# Designing a helical minibinder for a bacterial glyoxalase

The site on this bacterial glyoxalase is a stretch of β-sheet bordered by loops, and it poses a problem of mixed chemistry. Aromatic and aliphatic side chains lie beside backbone groups that can take hydrogen bonds, with acidic residues nearby. A helical binder has its own backbone largely tied up, so it must meet all of this with side chains.

The target sequence is: MKVQDSYPVVVTNKLAECRDFYTRQLGFQVVFEASWFVYMASGGDHPFGIAFMTSNHPSQPPGPEAFNGKGMFLTLQVTDAAVEFEQLKKAGVSIAYSLKDEPWGQRRFGILDPAGMWVDVVQQIEPVPGFWDQYTSQ

The starting design, a 66-residue minibinder, is: SLRREREERRLYASFTYLLEESRDPDIREIVRSMQRNFEKLRDPEARRRFVRHAMKFLTEFERQLQ

Predicted complex (target, then binder):
Amino acid sequence: MKVQDSYPVVVTNKLAECRDFYTRQLGFQVVFEASWFVYMASGGDHPFGIAFMTSNHPSQPPGPEAFNGKGMFLTLQVTDAAVEFEQLKKAGVSIAYSLKDEPWGQRRFGILDPAGMWVDVVQQIEPVPGFWDQYTSQ
Amino acid sequence: SLRREREERRLYASFTYLLEESRDPDIREIVRSMQRNFEKLRDPEARRRFVRHAMKFLTEFERQLQ
């Protein structure tokens, strides 16, 4: 399979709320929207696409129910997680997981989008020295 | 720049072609939304990102007509 492009589609009835959240708080850009579908592109040097779609539209693949917030999350890698954390806090965005330096090499925090998807905001940092040795010793 | 102007001309050409030739109401609604959203953009970087992402969909919609 030679993939030409890819983007996740989140099934939700909260299209306007998700559009506003991603554009106003996360700097995404609406490429197009319809009554059943919103496609947005991330900002920055490595843009990617994400879409939101209502349930029961004829173009929807058979099977997916509305997203229930489980089994999936979105990772946004950023240059400075602390700056993003303070900005989102000041904007009144609810923090689901407070900013922390993780021993495997991430400074990160978590928020929830209006569809209930966990959004993990991550800055790569140096791991705690030796942390990975316990997984590669042989 | 001349490259950005050329890319934007391709975008507008795709809008025109699809609105003239497509009979799919979903494609037409999408293309009209793209037009409205692009007309609001003033920042050159935002316009470049828009063109990149929009052309992926427009190219596929055009292929479906052939």

None of these binders has been made or assayed, and all structures and binding effects are computed. The binder meets the site with its second and third helices. Each variant is built on, and compared with, the best design so far, which I call the template.

## 1. A46T and H53V

Both changes fall in helix 3. The binder's A46 makes a backbone hydrogen bond to target Q29, while H53 lies against target V31, Y39, A41, P47 and F48 and hydrogen-bonds to Y39. The pair is predicted to render the binder neither more nor less potent, and the template stays.

T46 only grazes target Q29, and V53 keeps just V31 and Y39, without the hydrogen bond. The binder's L41 now reaches target Q29, which may offset some of the loss.

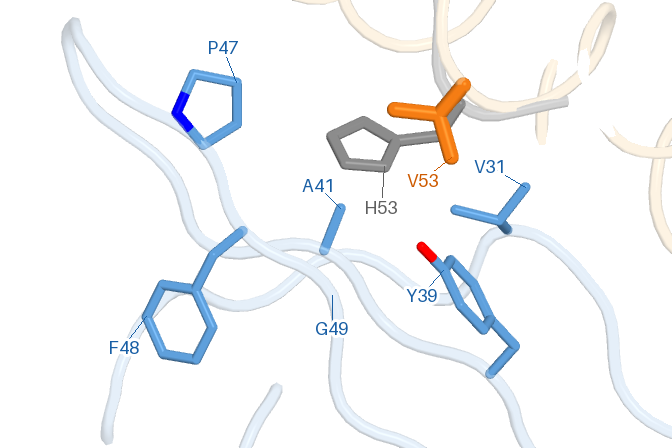
H53V beside target V31, Y39, A41, P47 and F48, with the old side chain in gray, the new one in orange and target residues in blue. Dashes in these pictures mark polar contacts in a single prediction; the text goes by what most predictions agree on, which may be fewer bonds.

## 2. M34F and N37V

In helix 2, M34 rests on target V31 and F32, and N37 hydrogen-bonds to the backbone of V31. If these become phenylalanine and valine, binding is likely to be far poorer, so neither is kept.

The variant cannot be placed reliably on the target. A rigid ring may not fit where methionine does, and valine is a mediocre helix former, but the two effects cannot be separated.

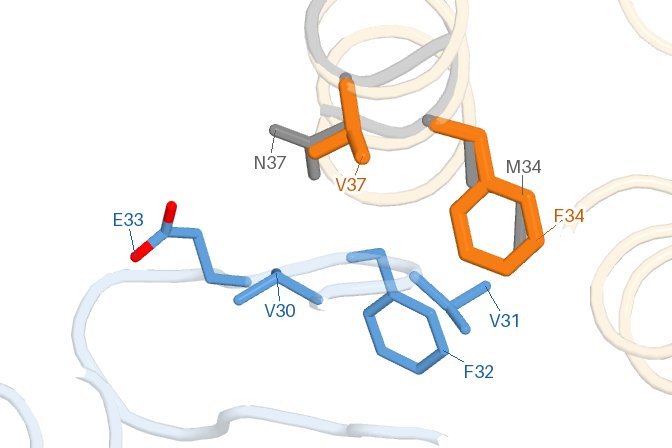
M34F and N37V, laid onto the template's pose, near target V30, V31, F32 and E33.

## 3. R49Q

R49, in helix 3, leans on G43 in a target loop. Carrying R49Q, the binder forms a modelled interaction that roughly matches the template's, and arginine stays.

The glutamine contacts target P47 instead. One loop contact replaces another, and the positive charge appears dispensable.

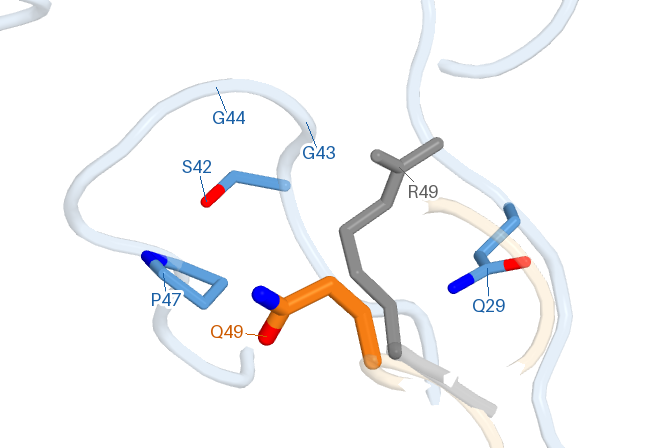
R49Q near target Q29, S42, G43, G44 and P47.

## 4. S33V and F50E

S33, in helix 2, touches target F32 and hydrogen-bonds to the backbone of target E33. F50, in helix 3, covers target Q29 and V31. Together, S33V and F50E render the binder much less potent in the prediction, and both are dropped.

No dependable binding arrangement emerges. Valine has no hydroxyl to offer the backbone, and glutamate would put a charge against nonpolar V31. Either could account for the result.

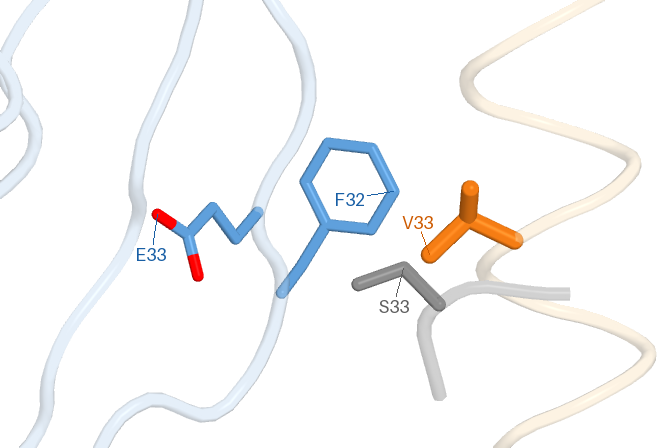
S33V beside target F32 and E33.

## 5. A54E

A54, in helix 3, only just reaches target V31. With glutamate here, binding is expected to be comparable, and the template is unchanged.

The longer side chain does settle on V31, and binder N37 picks up target V30. However, the hydrogen bonds from binder N37 and A46 disappear, as does the contact of R49 with target G43. Gains and losses seem to cancel.

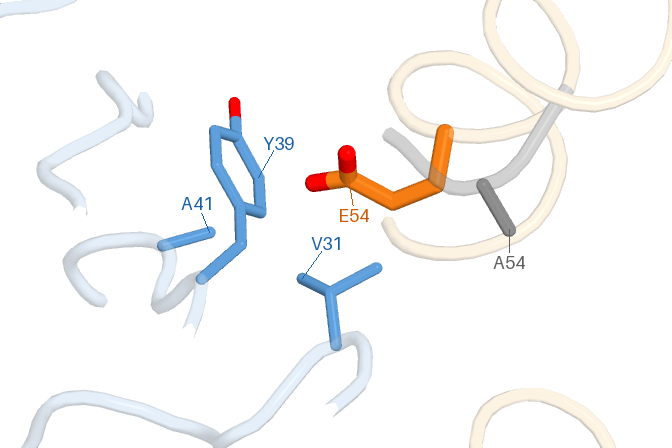
A54E near target V31, Y39 and A41.

## 6. E29Q and R49I

The binder's E29, in helix 2, touches target A34 and W36 and hydrogen-bonds to the backbone of S35, while R49 sits against target G43. Carrying E29Q and R49I, the binder forms a stronger predicted interaction, and this variant becomes the template.

Binder Q29 retains only A34. I49 moves onto target P47, and binder K56 gains a hydrogen bond to target Y39. Glutamine at 49 also reached P47, without benefit, so any contribution from isoleucine probably comes from its better nonpolar match to the proline ring. The two changes share the credit here.

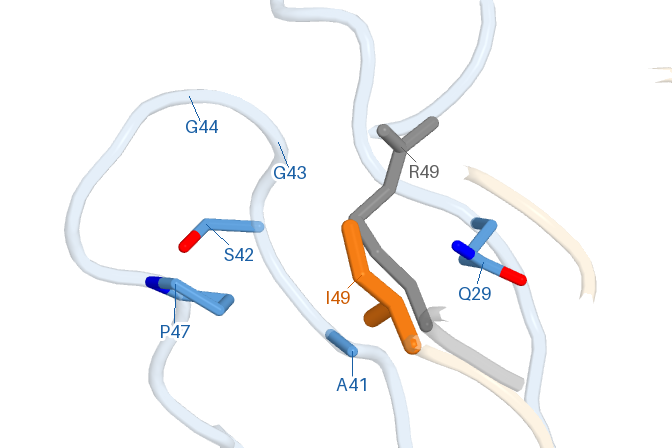
R49I near target Q29, A41, S42, G43, G44 and P47.

## 7. N37I and L41Q

N37 supplies helix 2's hydrogen bond to the backbone of target V31, and L41, in the following loop, brushes target Q29. Isoleucine and glutamine at these positions are predicted to render the binder far more potent, and both enter the template.

I37 lies across target V30 and F32, while Q41 remains marginal. Binder H53 gains contact with target V31, and K56 loses its bond to Y39. Trading an exposed hydrogen bond, for which water competes, for nonpolar burial is a plausible explanation, though N37I is not isolated. The valine in variant 2 was shorter and came with M34F, so it neither confirms nor refutes this.

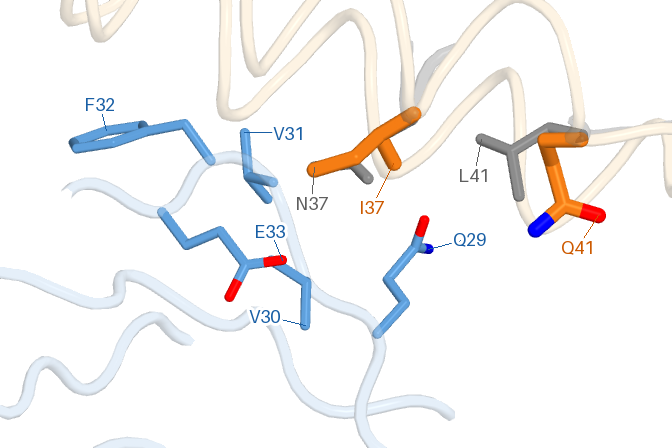
N37I and L41Q along target Q29, V30, V31, F32 and E33.

## 8. M34L and I49V

These are conservative changes to M34, which sits on target V31 and F32, and I49, which sits on target P47. If both are made, binding is likely to be much poorer, and the template stands.

Both new residues touch the same partners as before, so the contacts do not explain the drop. Leucine branches where methionine is slender, and valine is a carbon short of isoleucine, so the closeness of fit may suffer.

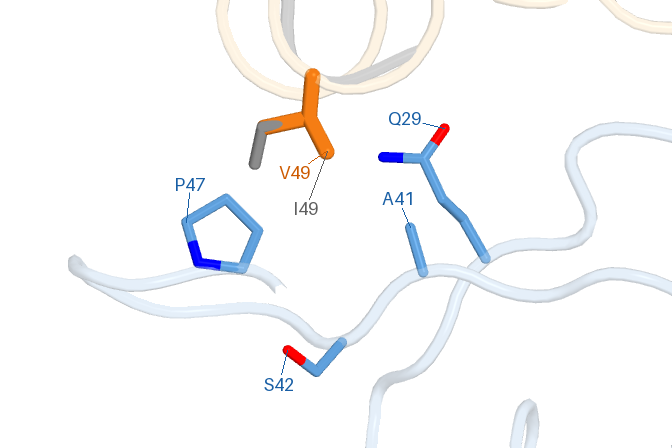
I49V near target Q29, A41, S42 and P47.

## 9. Q29E

The binder's Q29, which touches target A34, returns to its original glutamate. The computed interaction about equals the template's, and glutamine is retained.

The glutamate keeps A34 and recovers the hydrogen bond to the backbone of target S35, to no evident advantage. This suggests that R49I mattered more in variant 6, although the surrounding sequence has since changed.

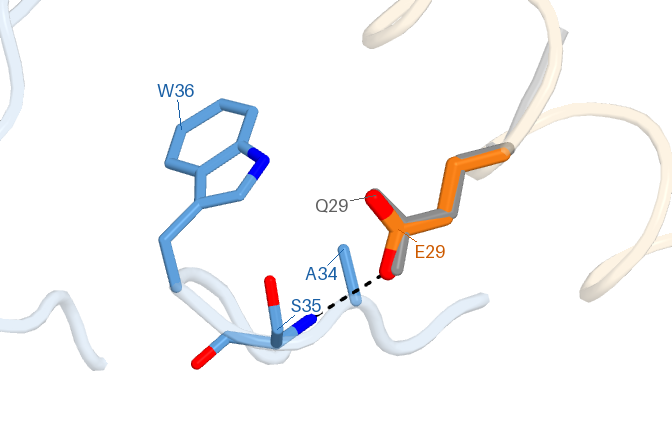
The binder's Q29E beside target A34, S35 and W36.

## 10. S33F and M34I

These helix 2 neighbors both touch target F32, with S33 also bonding to the backbone of target E33 and M34 reaching V31. S33F with M34I renders the binder far less potent in the model, and neither is carried forward.

The prediction finds no convincing way to seat the variant. A bulky ring in place of serine, next to a β-branched residue in place of methionine, may hold the helix off the strand.

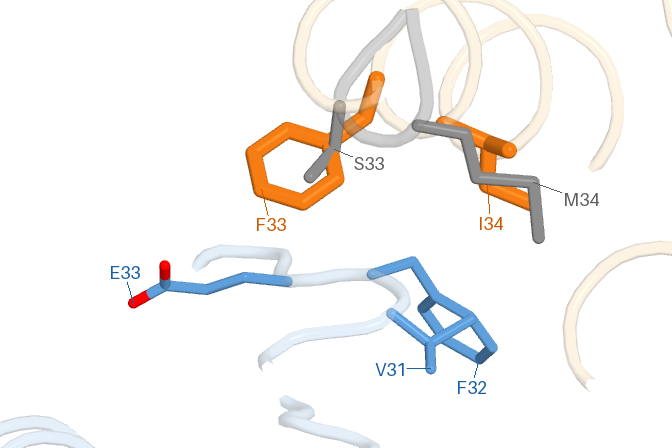
S33F and M34I beside target V31, F32 and E33.

## 11. F57I

F57, in helix 3, nestles among three target aromatics, Y7, F32 and Y39. If it becomes isoleucine, binding is expected to be far poorer, so phenylalanine stays.

I57 still touches Y7 and F32 but loses Y39, and binder H53 comes off target V31. As a lone change, this is informative: hydrophobicity is not enough, and the cluster probably needs the reach and flat face of a ring.

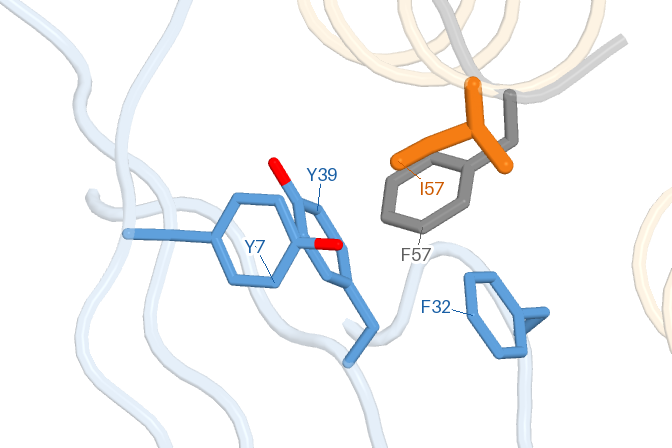
F57I among target Y7, F32 and Y39.

## 12. H53E

In this template H53 contacts target V31, Y39, A41 and F48 and hydrogen-bonds to Y39. Carrying H53E, the binder forms an interaction predicted to be stronger, and the variant takes over as template.

E53 lies on V31 and A41 and keeps the bond to Y39, so the gain is not a matter of more packing. A carboxylate may be a better acceptor for the tyrosine hydroxyl than histidine is. Since valine was tolerated in variant 1, alongside A46T, that bond looks useful but not essential.

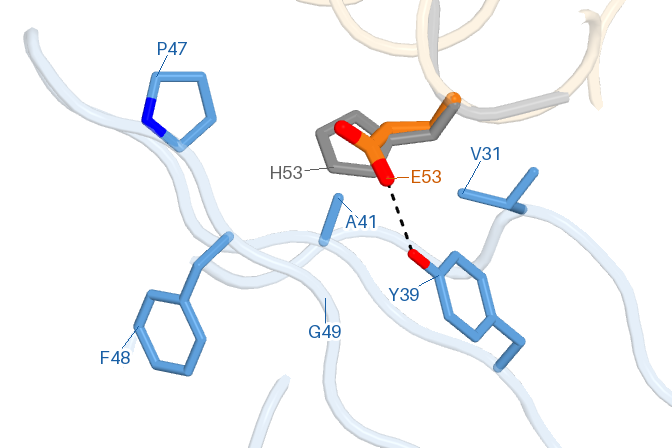
H53E beside target V31, Y39, A41, P47 and F48.

## 13. S33K

This change alone replaces the serine that touches target F32 and bonds to the backbone of target E33. Lysine is predicted to render the binder less potent, and it is not adopted.

K33 forms a salt bridge with target E33, but the serine's interactions go and the interface shifts. Binder I30, F50 and F61 gain contacts with target A34, Q29 and F32, respectively, while binder D26, Q29 and F57 lose target W36, A34 and Y7. An exposed ion pair seems poor compensation for the close approach that a small hydroxyl allows.

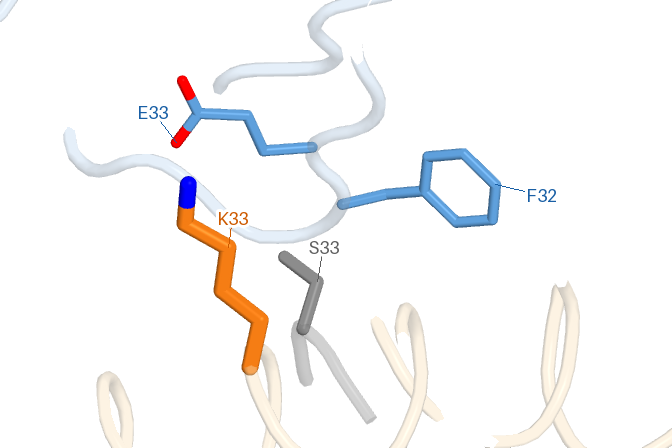
S33K beside target F32 and E33.

## 14. M34Q and F57M

M34 covers target V31 and F32, and F57 meets F32 from the other helix, along with Y7 and Y39. With M34Q and F57M together, binding is likely to be much poorer, and the template holds.

The model gives no trustworthy placement. Glutamine brings a polar amide to a greasy patch, and methionine removes the ring whose loss already looked costly in variant 11, so M34Q cannot be judged separately.

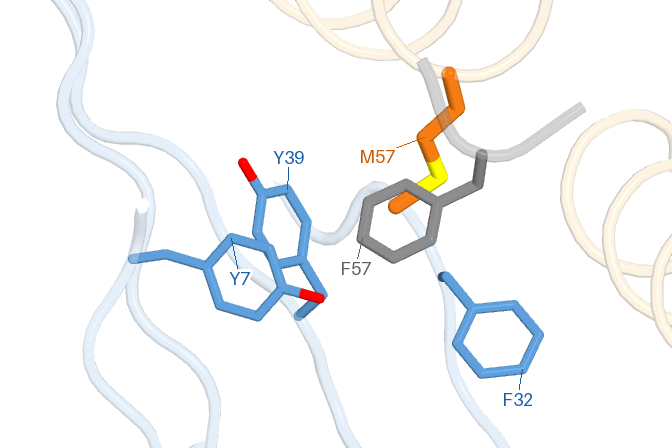
F57M among target Y7, F32 and Y39.

## 15. Q41N and K56L

The binder's loop residue Q41 skims target Q29, and K56, in helix 3, forms a salt bridge with target D5. Carrying Q41N and K56L, the binder makes a weaker modelled interaction, and both changes are set aside.

N41 is as peripheral as the glutamine was. L56 still touches D5 but cannot pair with its charge, which makes the lost salt bridge the likelier cause, though it is not isolated.

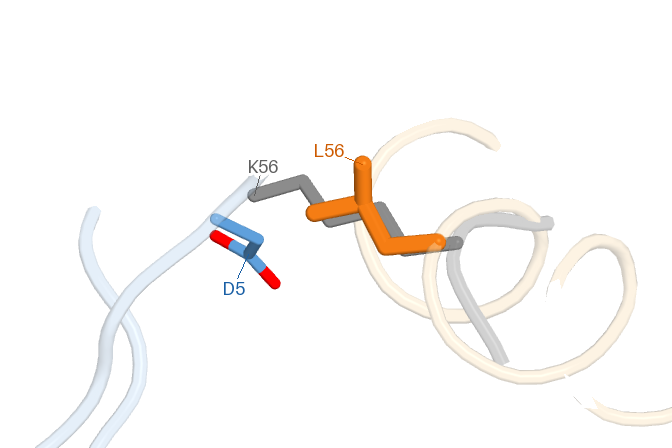
K56L beside target D5.

## 16. I30P

I30, in helix 2, lies against target F32. Proline here is predicted to render the binder far less potent, and isoleucine stays.

P30 still touches F32, but its helix neighbors D26, Q29 and S33 lose target W36, A34 and F32, respectively. New contacts from binder F50, F57 and F61 to target Q29, F37 and F32 do not make up for this. Proline lacks the amide hydrogen a helix needs and probably distorts this segment.

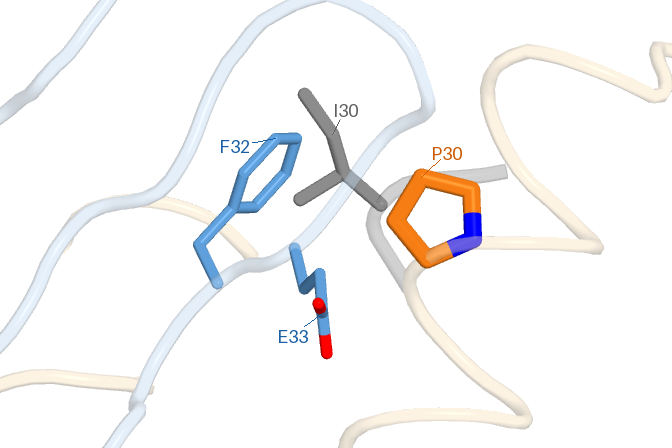
I30P beside target F32 and E33.

## What this target wants

The best design is variant 12, carrying E29Q, N37I, L41Q, R49I and H53E. It is predicted to bind far better than the starting design, with a confidently modelled interface.

Its sequence is: SLRREREERRLYASFTYLLEESRDPDIRQIVRSMQRIFEKQRDPEARRIFVREAMKFLTEFERQLQ

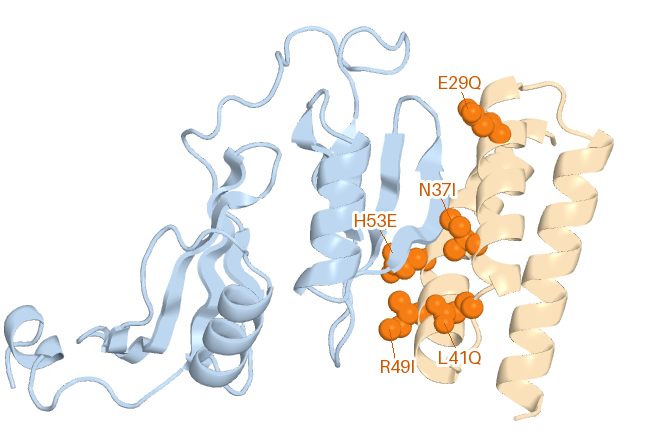
The final complex, with the target in pale blue, the binder in pale orange and the side chains that differ from the start as orange spheres.

The predictions favor a nonpolar cover for target V30, V31 and F32, supplied by binder I30, M34, I37 and F50, with an aromatic ring at 57 among target Y7, F32 and Y39. Isoleucine at 49 appears to suit target P47. Methionine is the safest choice at 34: every variant replacing it fares far worse in the predictions, although each also carries another change.

Around this core, they favor a few well-placed polar groups on the binder: a small hydroxyl at 33 for the backbone of target E33, a carboxylate at 53 for target Y39, and probably a positive charge at 56 for target D5. Binder position 29 accepts glutamine or glutamate, and 54 accepts alanine or glutamate.

The predictions argue against proline at binder position 30, larger side chains at 33, loss of the ring at 57 and, less certainly, a charge at 50. A new salt bridge or hydrogen bond does not by itself improve predicted binding, and even conservative changes can be costly at this site.